# Fitting a minibinder to an actinomycete helix-turn-helix protein

How do you grip a surface that is both oily and charged? That was the problem posed by this target, a helix-turn-helix protein from Actinomycetes, or possibly one domain of it. Its alanines and aromatic rings lay among glutamates and arginines, groups that are costly to take out of water without offering them a partner.

Here is the target: MTWKKLDQIRRENPVTDEEEYGQAYAEASLAFELARLVYGLRTQAGLTQTELARRMGTTQSSVARWESGGSLPTIDLLDRLGRAVDVRLELVASHHDPTSSKDSPSCAVAFGAR

And here is the starting design, an 82-residue minibinder: MKITAEELEELIKEFSKEIASAADSPSEDEVKEFFEVLIELLVYLIIEERKDGLSTSEIKNIKKAMDKALKKWHEVMDKAKQ

The two are predicted to dock like this:
């Protein structure tokens, strides 16, 4: 399994800068979460990447890149995506409480389809 | 970094084959493992890209292989949710 080779490489090259690793991990994790969102919205709408790209005024390769985590979509891109697939999106900001999963009062911005 | 761009690209391609071979009956543990591997591969790419240790051509080839692996992972995730 490929994991064995990756695990061996990590043992031979341990990350000595914990902050650099943490930042890269957070970036990768966010990229994959957004990739799943783009992929999910497109497939739930029954669209090919080419059809979505046409609606958004972009290229099929750009859509593929967002769905692969190869680049982070901008808020403008997510707005256009929501309009293209008729989905309302919200950006929610909440106070973080690490001892609870429950949010404090928050602010929200609606975009995409309204 | 002890791994070359070619070795990283090949590792990602081998991982794509492992994901594809599990696609018909993925377990929850396998799906979680695949995601963790994908994150670690992307972390590696992010760090190496920032160090300018990879050529433009090497980055393009690695990202292309990663795109294919993630596409297969999306399919596995969808089946696991059924």
């Amino acid at each position: 399994m490929t994991w064995k080779k990756l695990d061996q490489i990590r043992r031979e090259n341990p990350v000595t800068d914990e902050e650099e690793y943490g930042q890269a991990y957070a970036e990768a994790s966010l990229a994959f979460e957004l990739a799943r969102l783009v992929y999910g919205l497109r497939t739930q709408a029954g669209l090919t990447q080419t059809e979505l790209a046409r609606r958004m005024g972009t290229t099929q390769s750009s859509v593929a890149r967002w769905e692969s985590g190869g680049s982070l979509p901008t808020i403008d891109l997510l707005d256009r995506l929501g309009r293209a697939v008729d989905v309302r999106l919200e950006l929610v900001a909440s106070h973080h409480d690490p001892t609870s999963s429950k949010d404090s009062p928050s602010c929200a911005v609606a975009f995409g389809a309204r | 970094m002890k791994i070359t761009a070619e070795e990283l690209e090949e590792l990602i391609k081998e991982f794509s084959k492992e994901i594809a071979s599990a696609a018909d009956s993925p377990s929850e543990d396998e799906v979680k493992e695949f995601f963790e591997v994908l994150i670690e591969l992307l972390v590696y790419l992010i760090i190496e890209e920032r160090k300018d240790g990879l050529s433009t051509s090497e980055i393009k080839n690695i990202k292309k292989a990663m795109d294919k692996a993630l596409k297969k992972w999306h399919e596995v995730m969808d089946k696991a949710k059924q």

All the structures and binding outcomes here were computed, not measured. The binder's first helix met the target's N-terminal end, its second lay along a long target helix, and its third reached the target's R36, Y39 and S68. Each variant was made from the best design so far, the incumbent, and compared with it.

## The target's N-terminal end and its neighbors

We began with L to P at position 11 and E to M at position 36. Honestly, in the prediction this mutant looked like a large step backward. The binder's L11 had rested against the target's T2, K5 and L6, while its E36 only grazed the target's W3. The variant could not be placed reliably, so there were no new contacts to read. Proline probably disrupted the first helix, although the two mutations were not separated.

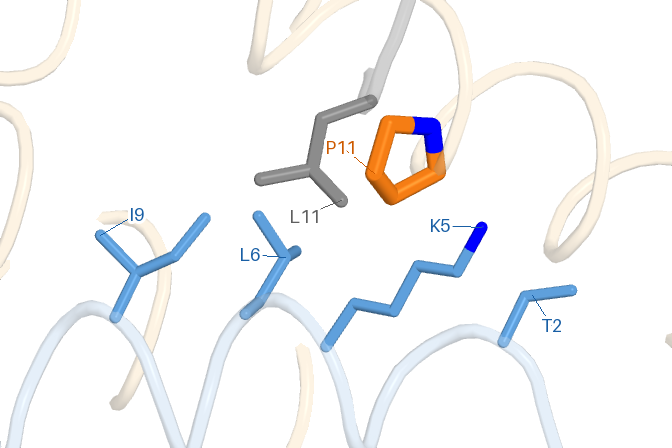
L to P at position 11, with the old side chain gray, the new one orange, and the target's T2, K5, L6 and I9 blue. Here and below, any dashes link polar atoms that lie close in one sampled model; the text follows the consensus of the predictions, so the two can differ.

E to W at position 18, with F to W at position 35, left the binder's predicted hold about as it was. W18 gave up hydrogen bonds to the target's T2 and lay against T2 and W3, while W35 kept the target's F32 and added E33. New packing may have offset lost polar contacts. The incumbent stayed.

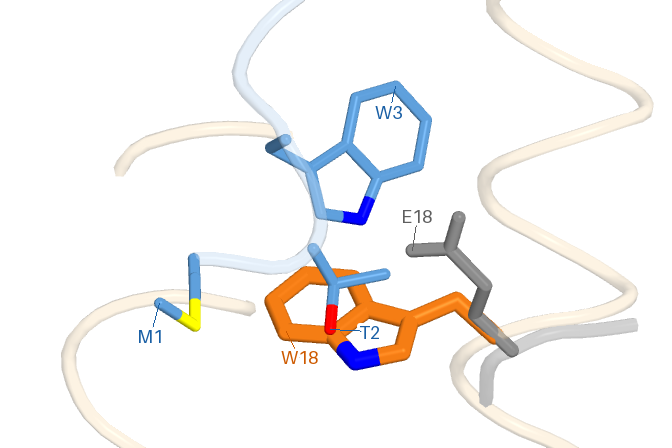
E to W at position 18, beside the target's M1, T2 and W3.

For I to T at position 39 with E to K at position 40, the computed binding call was no real change. T39 still touched the target's Y25 and F32. Position 40 lost its salt bridge to the target's R10, its hydrogen bond to Y21 and its packing with W3 and L6. But the lysine paired with the target's D7, which plausibly compensated.

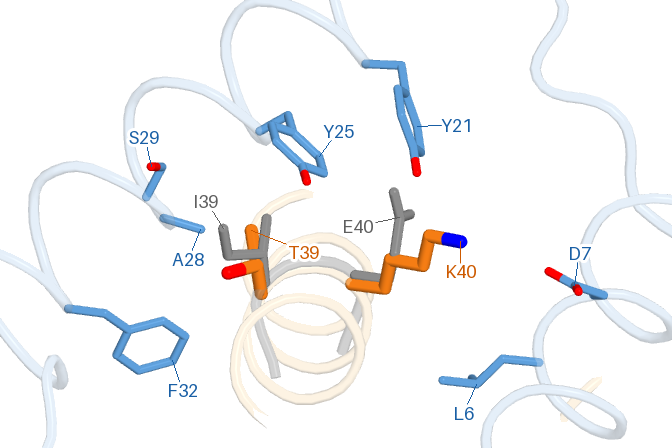
I to T at position 39 and E to K at position 40, near the target's D7, Y21, Y25 and F32.

When K to N at position 2 and R to K at position 50 were modeled, the complex was essentially unaffected. Position 2 went from brushing the target's E12 and N13 to resting on N13 with a backbone hydrogen bond. K50 preserved the salt bridge to the target's E27, suggesting that either positive side chain could serve. The starting design remained the incumbent.

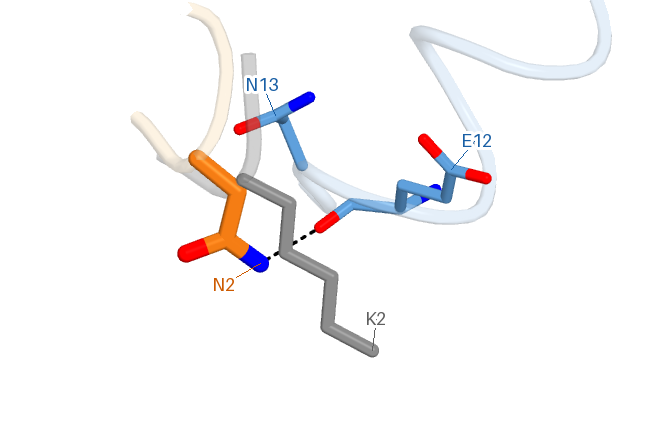
K to N at position 2, beside the target's E12 and N13.

## Around the target's F32

As a result of L to K at position 42 and K to R at position 51, a great deal of predicted affinity was gained. Like the leucine, K42 lay against the target's A28 and F32, but it also hydrogen-bonded to the backbone of the target's G69. Lysine can do both jobs because it has a greasy stem and a polar tip. Meanwhile R51 formed a salt bridge with the target's E20, which K51 had hardly reached. Neither mutation was tested alone, and both entered the new incumbent.

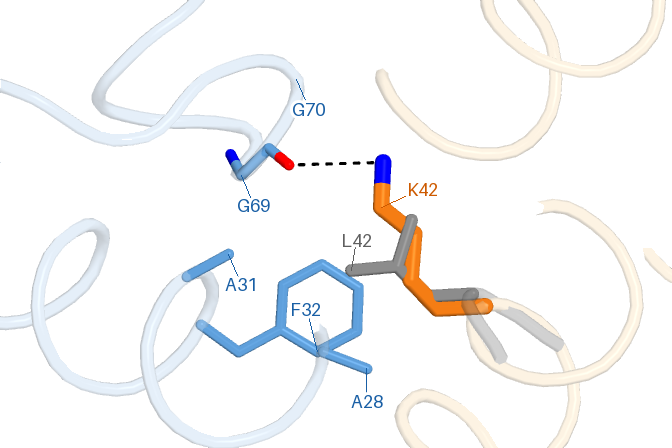
L to K at position 42, among the target's A28, A31, F32, G69 and G70.

Next came D to A at position 67 and L to M at position 70, and this mutant looked like an improvement in predicted binding. The binder's D67 had hydrogen-bonded to the target's S68, which alanine merely skimmed. M70 kept the leucine's partners, the target's F32 and S68. Those contacts did not explain the gain; perhaps flexible methionine fitted better, or removing a charge eased the cost of shedding water. Both mutations were carried forward.

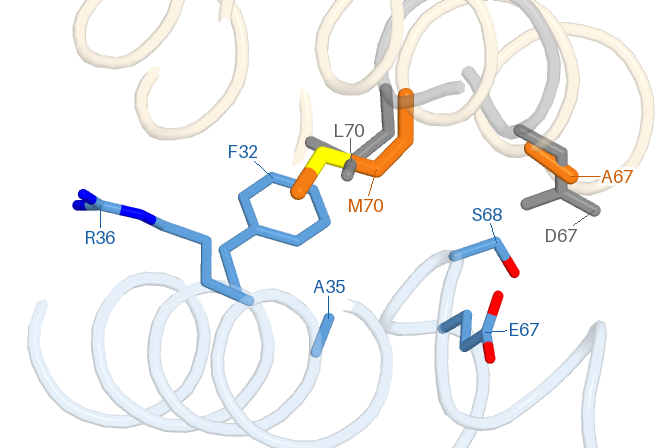
L to M at position 70 and D to A at position 67, near the target's F32, R36, E67 and S68.

Y in place of F, that is, F to Y at position 35, left the modeled grip much the same as the incumbent's. Phenylalanine had touched the target's F32, E33 and R36, and tyrosine kept only F32. The binder's H74 and M77 made new contacts with the target's R36, possibly making up the difference. Phenylalanine stayed.

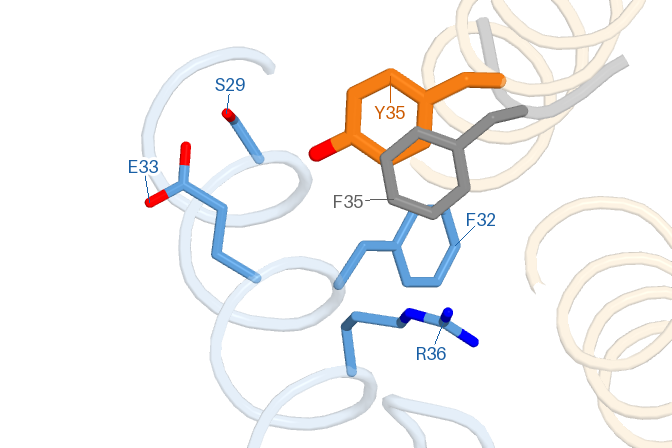
F to Y at position 35, beside the target's S29, F32, E33 and R36.

## Along the binder's second and third helices

The predicted verdict on V to S at position 37 was no change. Valine had leaned on the target's T2, whereas serine made only glancing contact with the target's W3 and L6. Apparently that bit of hydrophobic packing contributed little.

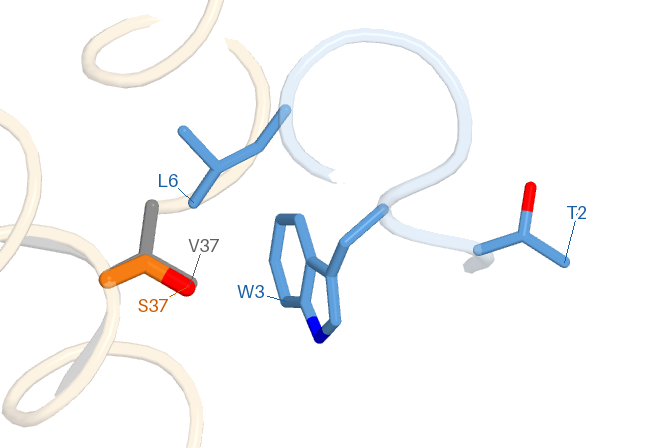
V to S at position 37, near the target's T2, W3 and L6.

When E to Q at position 36 and I to G at position 47 were modeled, the complex was about as stable as before. Glutamine kept the hydrogen bond to the target's Y25. Glycine lost the packing against the target's E20 and A24, and the binder's R51 lost its bridge to E20. That tolerance hinted, without proving it, that K42 had mattered more than R51 in the earlier gain.

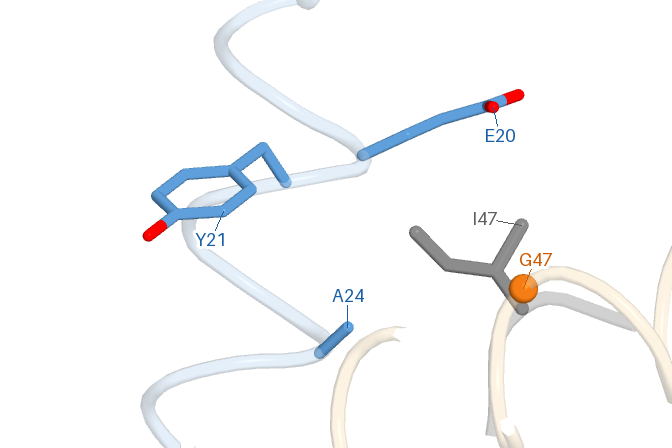
I to G at position 47, opposite the target's E20, Y21 and A24.

With A to S at position 67 and H to F at position 74, predicted affinity was neither gained nor lost. Position 67 still only grazed the target's S68. F74 stayed against the target's R36 and Y39 and exchanged histidine's hydrogen bond to the E67 backbone for simple packing, so that bond seemed dispensable. The incumbent held.

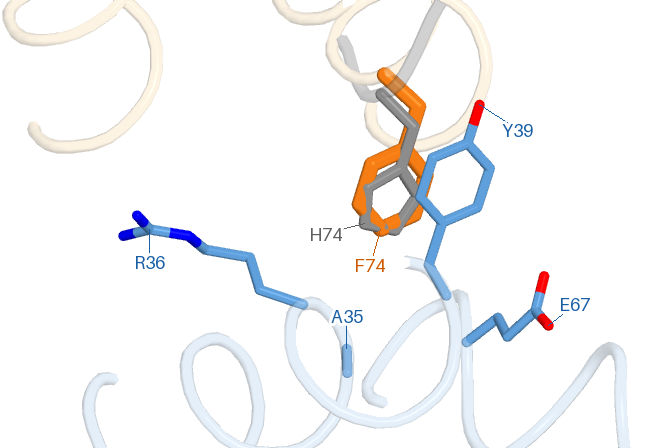
H to F at position 74, beside the target's A35, R36, Y39 and E67.

Then came V to A at position 43, and honestly, the prediction looked like a step forward. Valine had touched the target's Y21, A24 and Y25; alanine kept A24 and Y25. Around it, the binder's I39 shifted from the target's F32 to A28, and its I47 reached the target's Y21, although its E40 lost a hydrogen bond to that tyrosine. A smaller side chain, and one that favors helices, may have let the two helices settle together. This variant became the incumbent.

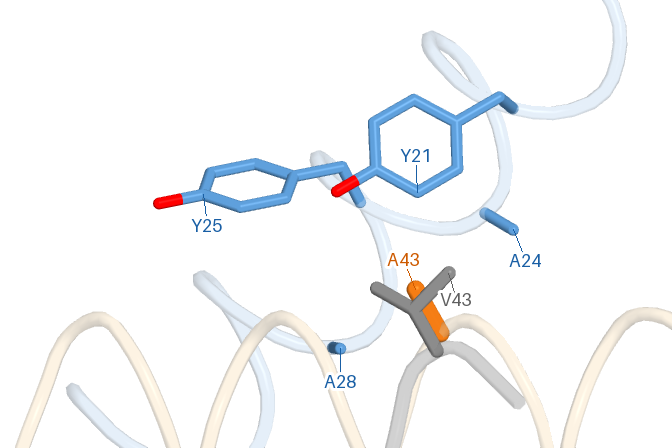
V to A at position 43, facing the target's Y21, A24, Y25 and A28.

## The binder's outer surface and the target's tyrosines

S to G at position 16, with S to N at position 25, left the computed hold where it was. Neither binder position made lasting contact with the target before or after, which probably accounted for the result.

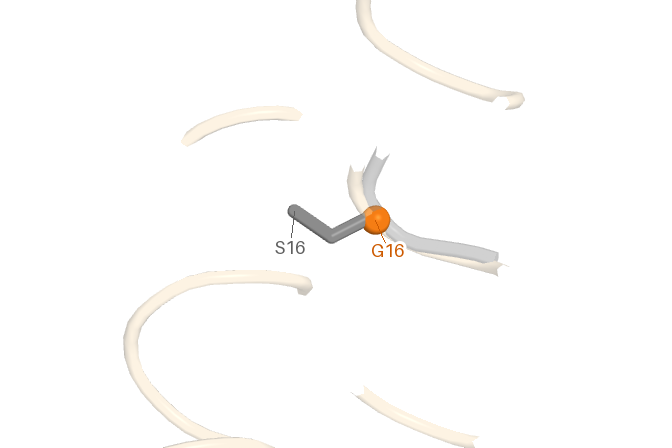
S to G at position 16, with no target residue close enough to draw.

For I to T at position 39 with H to L at position 74, the binding prediction came back level. Threonine retained isoleucine's contacts with the target's Y25, A28 and S29. Leucine stayed against the target's R36 and Y39, but its side chain could not hydrogen-bond to the E67 backbone. Preserving the packing appeared to be enough, and the incumbent stayed.

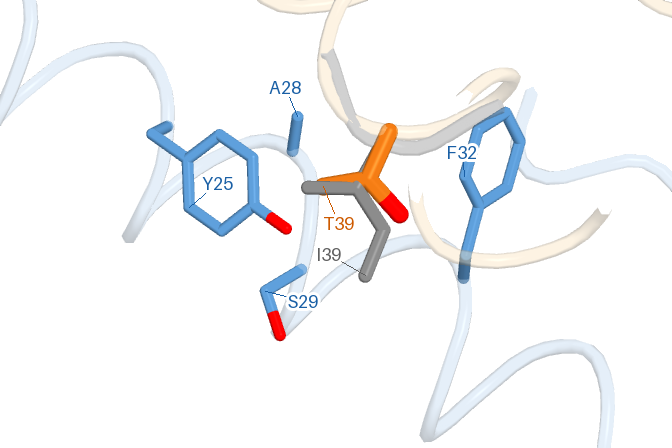
I to T at position 39, near the target's Y25, A28, S29 and F32.

When H to L at position 74 was modeled alone, the stability of the complex hardly moved. This time leucine kept only the target's Y39, which the binder's M77 also reached. Since histidine, phenylalanine and leucine had all served, covering that tyrosine perhaps mattered more than the particular side chain.

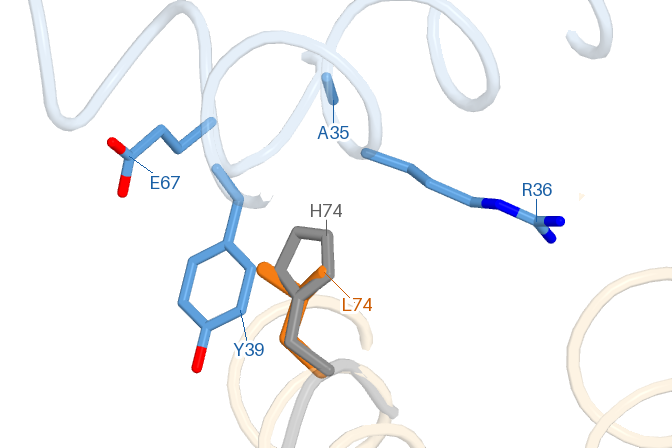
H to L at position 74, beside the target's A35, R36, Y39 and E67.

I to T at position 39 and E to K at position 40 were then tried on the current incumbent, and as a result predicted affinity was lost. T39 kept its neighbors. K40 lay against the target's L6 and Y25, but put a positive charge near the target's R10, where glutamate had made a salt bridge. Remember that this pair had been neutral when the lysine found the target's D7. Here it did not, so uncompensated repulsion was a likely cause. The variant was dropped.

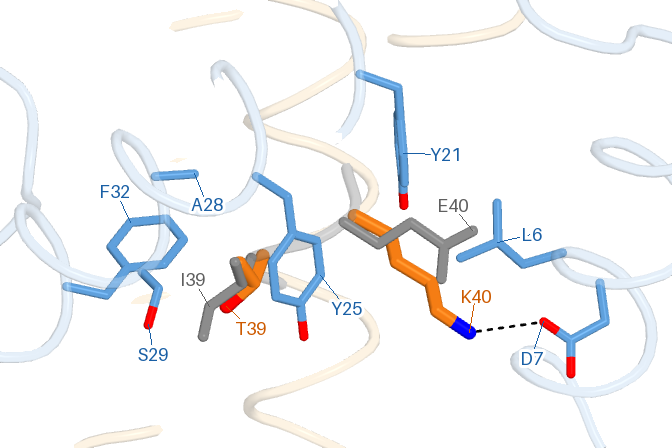
I to T at position 39 and E to K at position 40, near the target's L6, D7, Y25 and A28.

The mutant with T to S at position 4 looked, frankly, like a wash in the prediction. Neither side chain on this binder loop engaged the target steadily. A new contact between the binder's K42 and the target's A31 brought no evident benefit.

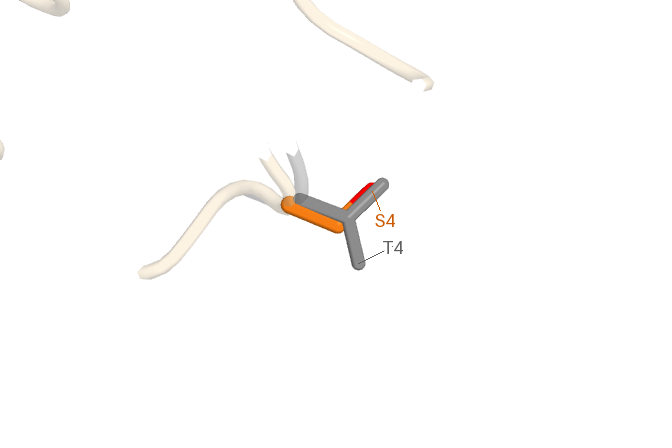
T to S at position 4, with no target residue near enough to show.

K to D at position 32 left the expected hold no tighter and no looser. This reversed a charge on the binder's second helix, but neither residue had a steady partner on the target, presumably why it was tolerated.

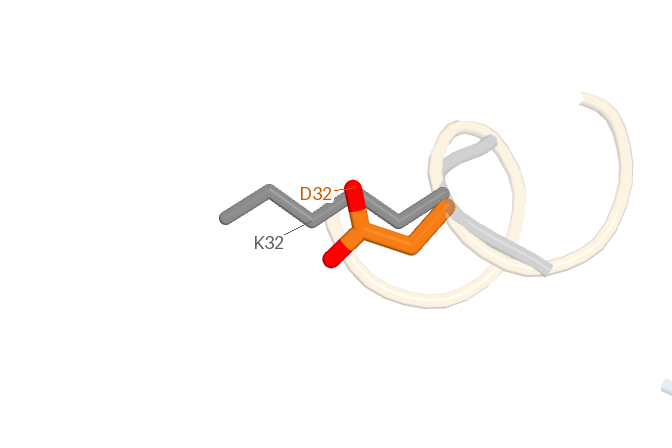
K to D at position 32, with no target residue within drawing distance.

The computed call for I to T at position 39 by itself was no change, and the incumbent stayed. Threonine, branched like isoleucine, again met the target's Y25, A28 and S29. That pointed to K40 as the source of the loss when the two were combined on this incumbent.

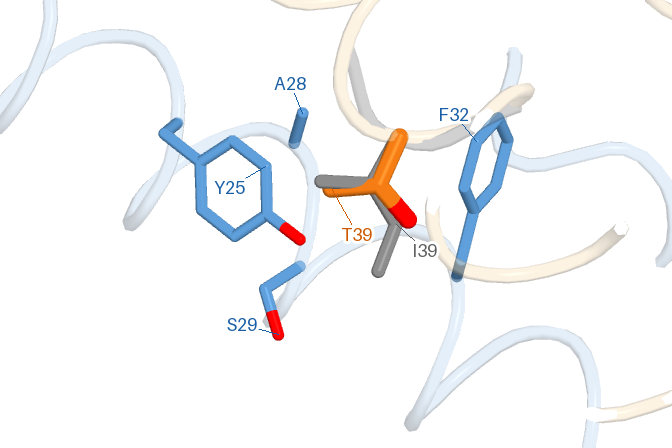
I to T at position 39, facing the target's Y25, A28, S29 and F32.

## The interface as a whole

The best design carried L to K at position 42, V to A at position 43, K to R at position 51, D to A at position 67 and L to M at position 70. It was predicted to bind far better than the start, with a confidently modeled interface.

Here is its sequence: MKITAEELEELIKEFSKEIASAADSPSEDEVKEFFEVLIELKAYLIIEERRDGLSTSEIKNIKKAMAKAMKKWHEVMDKAKQ

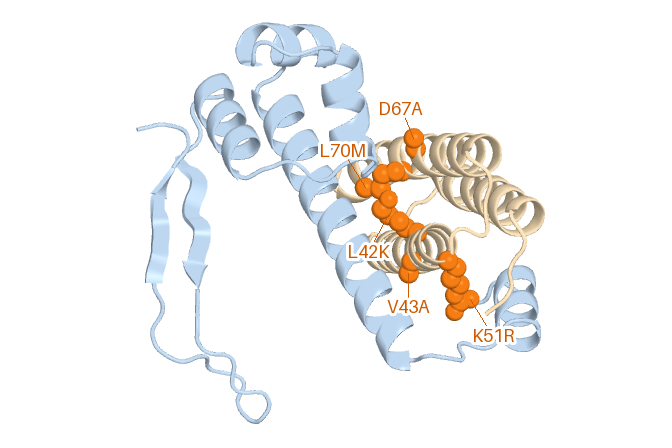
The whole final complex, with the target pale blue, the binder pale orange, and side chains that differ from the start as orange spheres.

So what did this target want? The predictions favored a mostly nonpolar face against the target's A24, Y25, A28 and F32, supplied by the binder's F35, L38, I39, I46 and M70, with a small alanine at position 43. They favored a lysine at 42 that could both pack and reach the target's G69 backbone, together with arginine at 51, and alanine at 67 together with methionine at 70. In each case the credit belonged to the pair.

Around that core, the favored design matched charges: the binder's E14 and E40 met the target's K5 and R10, and its R50 and R51 met the target's E27 and E20. Binder positions 35 and 74 accepted several bulky side chains, while 37, 39 and 47 tolerated smaller ones. What the predictions argued against was a positive charge at 40 facing the target's R10 without an acidic partner and, most likely, a proline where the binder's first helix met the target.